Biochemist: The target is an HPt domain-containing protein from Bdellovibrionota, possibly just one domain of it: MLILIFTRSTPISSLKNIPEELLPLIPGYLENRSKELLELRSLVSSNDLEGIKKIGHKLAGNAGSYGLPELGAIGAKLEESVIMDNINSLLNEYESLLKNYQEDISKL

The starting design is a 73-residue minibinder: SIEQLEDLLESLLDNVLYFLAKGEMTDDDFENDYKTILVLYDKVEGTEKGRELEGMFNEVRRAFEEFERRRNQ

How does it sit?

Structural biologist: The structures are predictions, and every verdict on binding is computed from them rather than measured. Two binder helices lie against a mostly helical surface. The first runs past target P19, S65, G61 and H57. The second covers target L22, L25 and Y66, hydrogen bonding to that tyrosine through binder N32, D33 and T36. Binder E24, D28 and D29 form salt bridges with basic target residues.

Biochemist: What does L5Y/N15D do to the binder?

Structural biologist: It is predicted to weaken binding. Y5 keeps the leucine's contact with target P19 and adds a hydrogen bond to target E21. D15 trades a hydrogen bond to the target's G61 backbone for one to its S65. The new bonds may not repay the cost of partly burying a charge, but either substitution could be responsible.

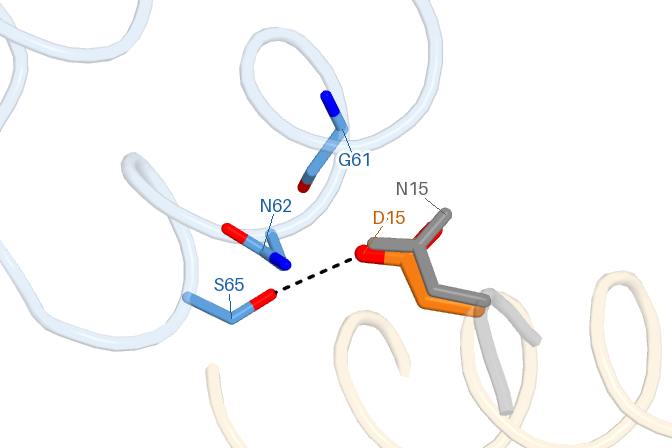
Binder N15D beside target G61, N62 and S65, with the old side chain gray, the new one orange and target residues blue. Only one of the repeated predictions is pictured each time, with dashes for its possible hydrogen bonds; a bond that most other predictions lack is treated as absent in the text.

Biochemist: And L40A, in the second helix?

Structural biologist: Predicted affinity is about the same. Alanine hardly reaches target L22, which the leucine touched, but binder L5 and V39 pick up that contact and may compensate. The starting design remains the parent.

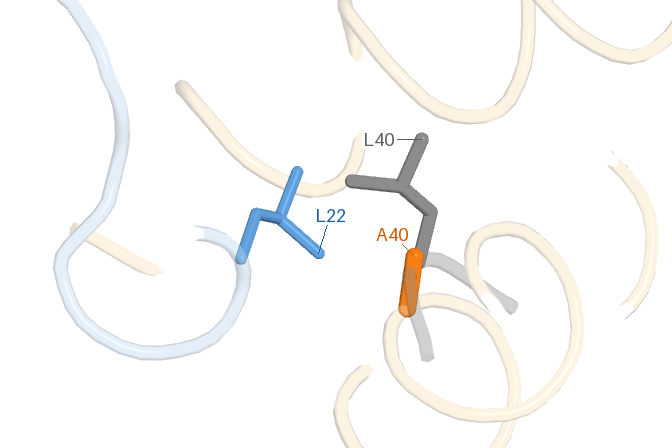
Binder L40A next to target L22.

Biochemist: What about N15A?

Structural biologist: Binding is predicted to be essentially unchanged. Alanine gives up the hydrogen bond to the target's G61 backbone and only grazes that residue, so the bond appears dispensable.

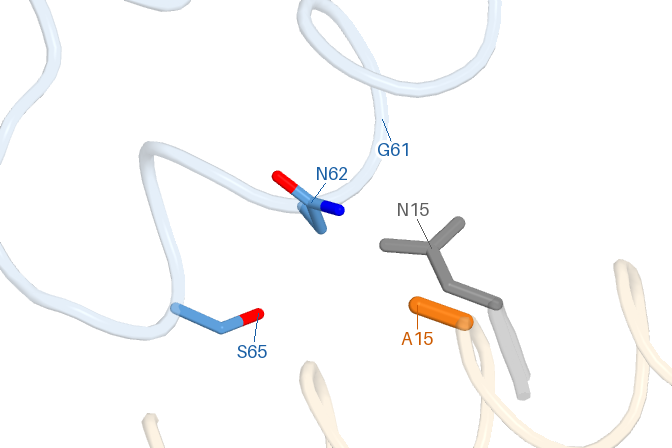
Binder N15A with target G61, N62 and S65.

Biochemist: How does S11Q fare?

Structural biologist: It makes little difference to predicted affinity. The serine hydrogen bonds to target S65, while the longer glutamine just brushes target G64 and S65. Perhaps water satisfies these polar groups about equally well.

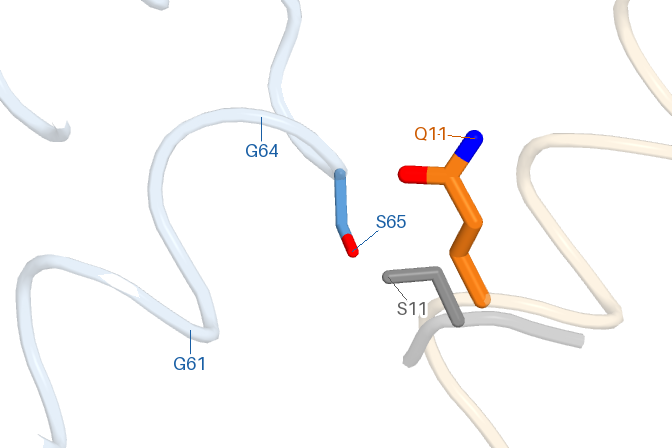
Binder S11Q near target G61, G64 and S65.

Biochemist: Suppose we combine S11N/L12Y.

Structural biologist: That mutant is predicted to destabilize the complex severely. N11 preserves the hydrogen bond to target S65, and Y12 reaches beyond S65 to target Y66. However, binder N32 loses its hold on target L25 and G28, and binder T36 no longer rests against target Y66. The ring may crowd the second helix, though its effect can't be separated from the asparagine's.

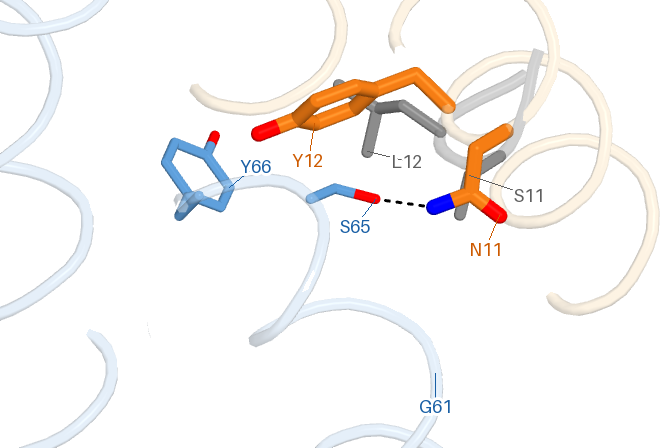
Binder S11N/L12Y with target G61, S65 and Y66.

Biochemist: What happens with D29K/K35Y?

Structural biologist: Predicted affinity is far lower, and no reliable binding arrangement emerges. In the parent, binder D29 pairs with target R33 and K58, and binder K35 lies against target L25. A lysine facing those two positive charges would plausibly be repelled, but the tyrosine may contribute too.

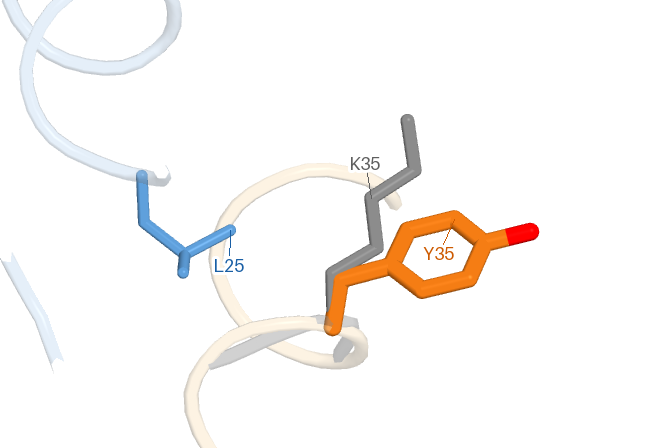
Binder K35Y near target L25, with the mutant overlaid on the parent's pose.

Biochemist: And an aromatic ring, with N15F?

Structural biologist: Predicted binding stays about level. Phenylalanine replaces the asparagine's hydrogen bond with broader contact across target K58, G61 and N62. There seems to be room here, but little reward for filling it.

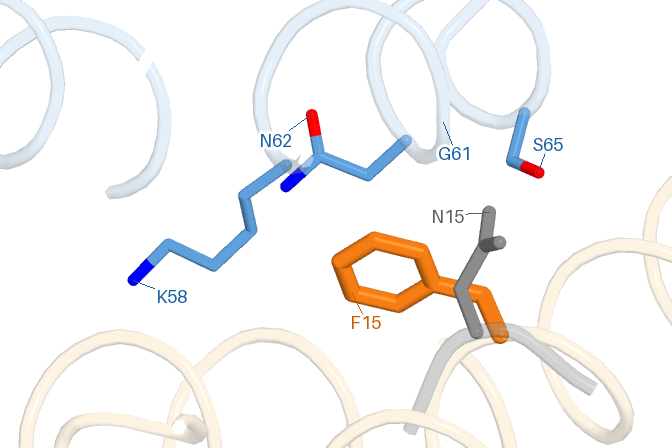
Binder N15F with target K58, G61, N62 and S65.

Biochemist: Where does S11A/K43L leave us?

Structural biologist: It is predicted to improve binding, and becomes the parent. A11 drops the hydrogen bond to target S65, and position 43 moves from target E21 to P19, whose nonpolar ring suits leucine. Binder L8 leaves that proline and gains a backbone hydrogen bond with target S65, binder L12 reaches target N62, and binder D33 adds a backbone hydrogen bond with target Y66. The helices may settle more snugly, and alanine favors helical structure, but neither substitution can take sole credit.

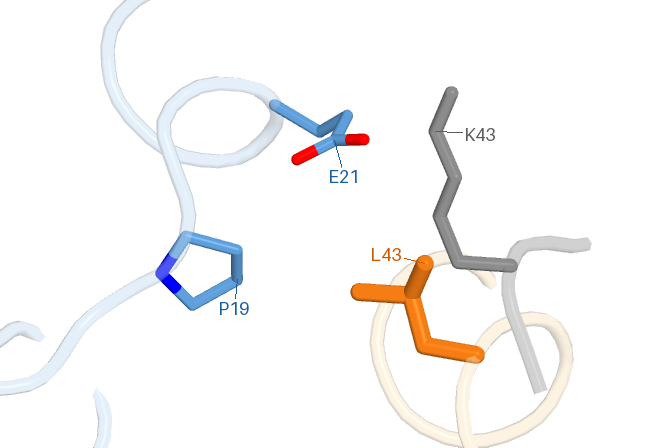
Binder K43L with target P19 and E21.

Biochemist: What does N15D do alone on this parent?

Structural biologist: It is predicted to impair binding greatly. Aspartate touches target G61 as asparagine did, but binder L8 loses its backbone bond with target S65, and binder L12 and Y18 lose target N62 and H57, respectively. Since alanine and phenylalanine are tolerated in the starting design, I suspect the charge: a carboxylate is costly to strip of water without a positive partner.

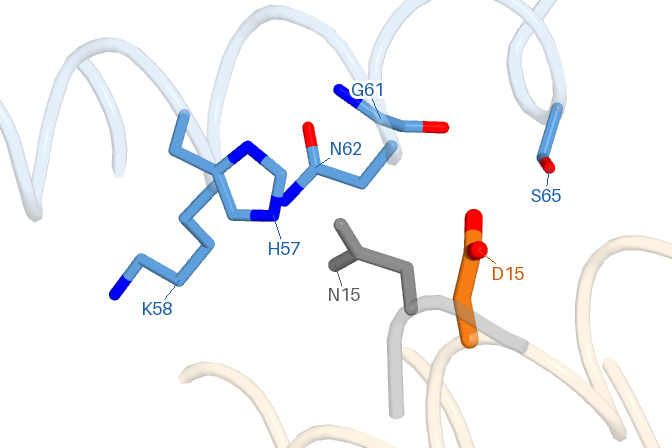
Binder N15D with target H57, K58, G61, N62 and S65.

Biochemist: How about L12T?

Structural biologist: Predicted affinity is much lower. Leucine lies against target N62 and S65, whereas threonine offers only a hydrogen bond to S65. The backbone bonds linking binder L8 to target S65 and binder D33 to target Y66 also disappear. The leucine's nonpolar shape probably helps seat both helices.

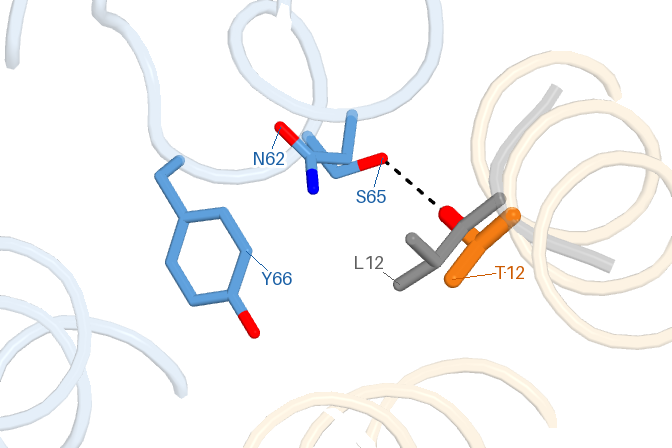
Binder L12T beside target N62, S65 and Y66.

Biochemist: What comes of D28H/D29Q?

Structural biologist: The pair is predicted to weaken binding drastically, leaving no trustworthy pose. Binder D28 normally pairs with target K35, and binder D29 with target R33 and K58. Losing both negative charges is a likely cause, though their individual shares are unknown.

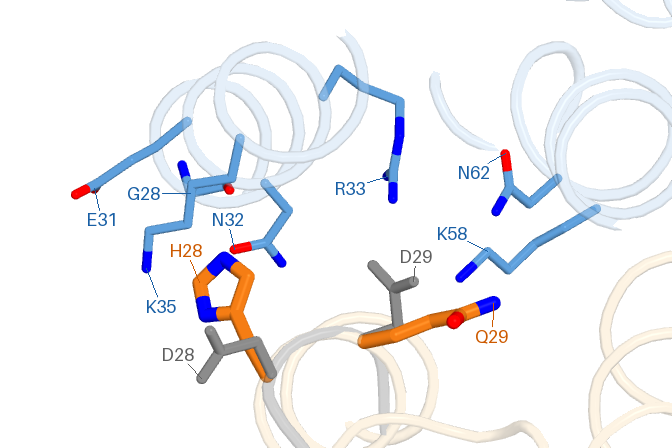
Binder D28H/D29Q, overlaid on the parent's pose, with target G28, E31, N32, R33, K35, K58 and N62.

Biochemist: And removing a side chain, with L8G?

Structural biologist: This is predicted to stabilize the complex, so it joins S11A/K43L in the parent. Glycine gives up the leucine's packing against target S65 but keeps the backbone hydrogen bond. Binder L12 now reaches target Y66, and binder L43 shifts from target P19 to E21. Glycine usually costs helix stability, but here less bulk may allow a closer fit.

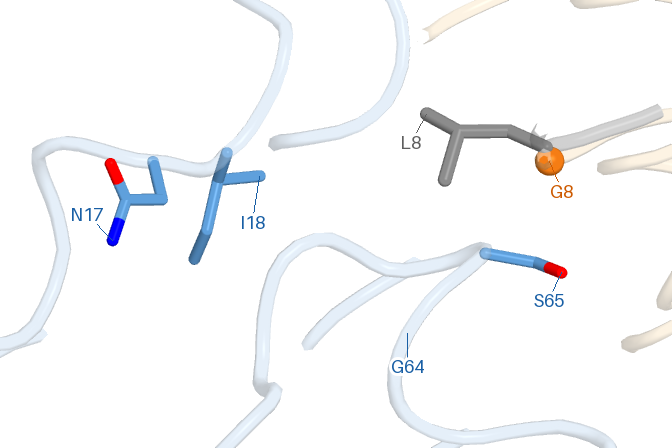
Binder L8G with target N17, I18, G64 and S65.

Biochemist: What is the effect of T36W?

Structural biologist: It is predicted to impair binding sharply. Threonine touches target L22 and hydrogen bonds to target Y66. Tryptophan loses that bond, though it contacts target I18, L22, L25, I26, S65 and Y66 and bonds to the S65 backbone. The added contacts don't explain the drop; perhaps the ring is too large to fit comfortably.

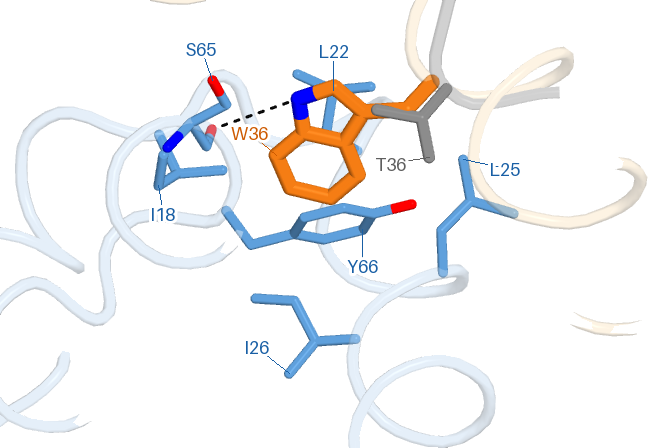
Binder T36W among target I18, L22, L25, I26, S65 and Y66.

Biochemist: And D29H/N32S?

Structural biologist: Predicted affinity is far lower. The binder shifts, and neither new residue holds a lasting contact. Gone are binder D29's salt bridges and binder N32's hydrogen bonds to target L25 and Y66, along with the bridge from binder E24 to target K54. Every mutant replacing D29 fares badly, which points to its charge, but each carries another substitution.

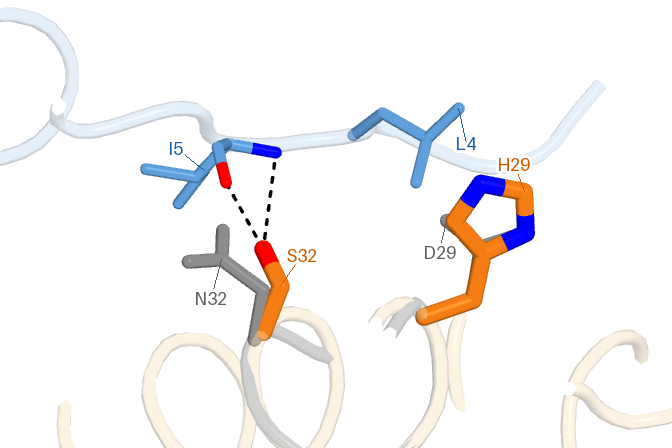
Binder D29H/N32S with target L4 and I5, the parent overlaid on the mutant's pose.

Biochemist: How does F19Y/V39P behave?

Structural biologist: It is predicted to destabilize the complex heavily, and its placement becomes uncertain. In the parent, binder F19 rests against target H57 and K58, and binder V39 against target E21 and L22. Proline lacks the backbone NH a helix needs, making it the likelier culprit, though the added hydroxyl isn't cleared.

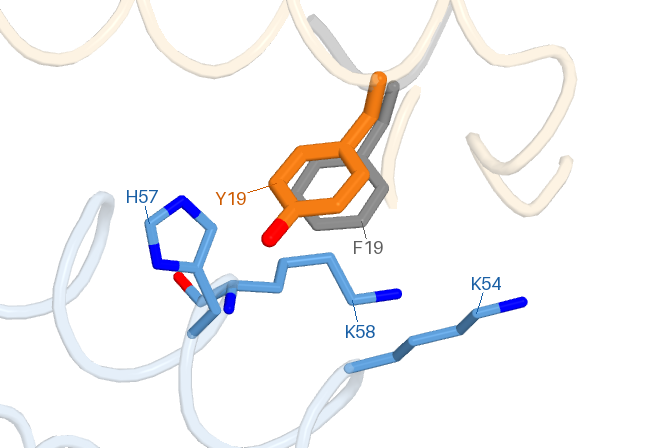
Binder F19Y near target K54, H57 and K58.

Biochemist: What about N32H on the binder?

Structural biologist: Predicted affinity hardly moves, so the parent stays. Histidine keeps the bond to the target's L25 backbone and adds one to target Y29. It loses the asparagine's bonds to target Y66 but lies against both tyrosines, which may make up the difference.

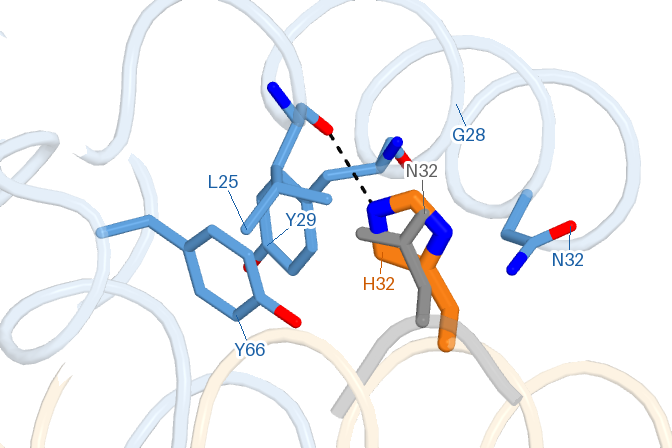
Binder N32H with target L25, G28, Y29, N32 and Y66.

Biochemist: Which design is best overall?

Structural biologist: The one carrying L8G/S11A/K43L. Its interface is confidently modelled, and its predicted affinity is much higher than the starting design's: SIEQLEDGLEALLDNVLYFLAKGEMTDDDFENDYKTILVLYDLVEGTEKGRELEGMFNEVRRAFEEFERRRNQ

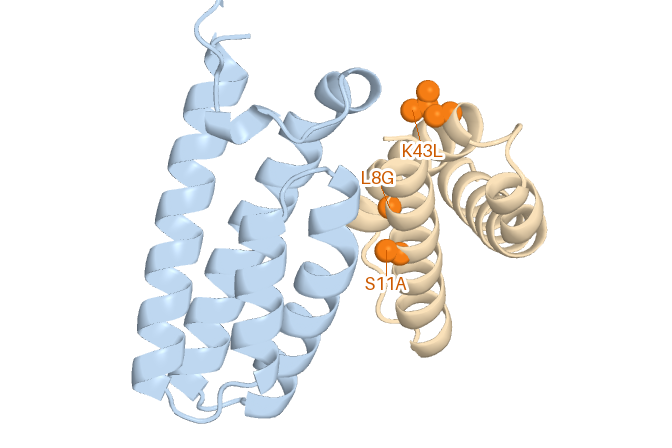
The final complex, with the target pale blue, the binder pale orange and side chains changed from the start as orange spheres.

Biochemist: So what does this target want from a binder?

Structural biologist: The predictions favor a close fit around target S65 and Y66: glycine at binder position 8, leucine at 12, and a compact hydrogen bonder, threonine, at 36. Alanine at 11 and leucine at 43 are favored as a pair. Binder 32 accepts asparagine or histidine, both able to bond to the target's L25 backbone. Acidic residues at binder 28 and 29 appear to anchor the interface through target K35, R33 and K58, although that evidence comes from double mutants. Binder 15 tolerates small or large uncharged side chains, and 40 tolerates alanine.

The predictions argue against aspartate at binder 15, threonine at 12 and tryptophan at 36, and less certainly against tyrosine at 12 or proline at 39. Fit and complementary charge seem to matter more here than simply adding contacts.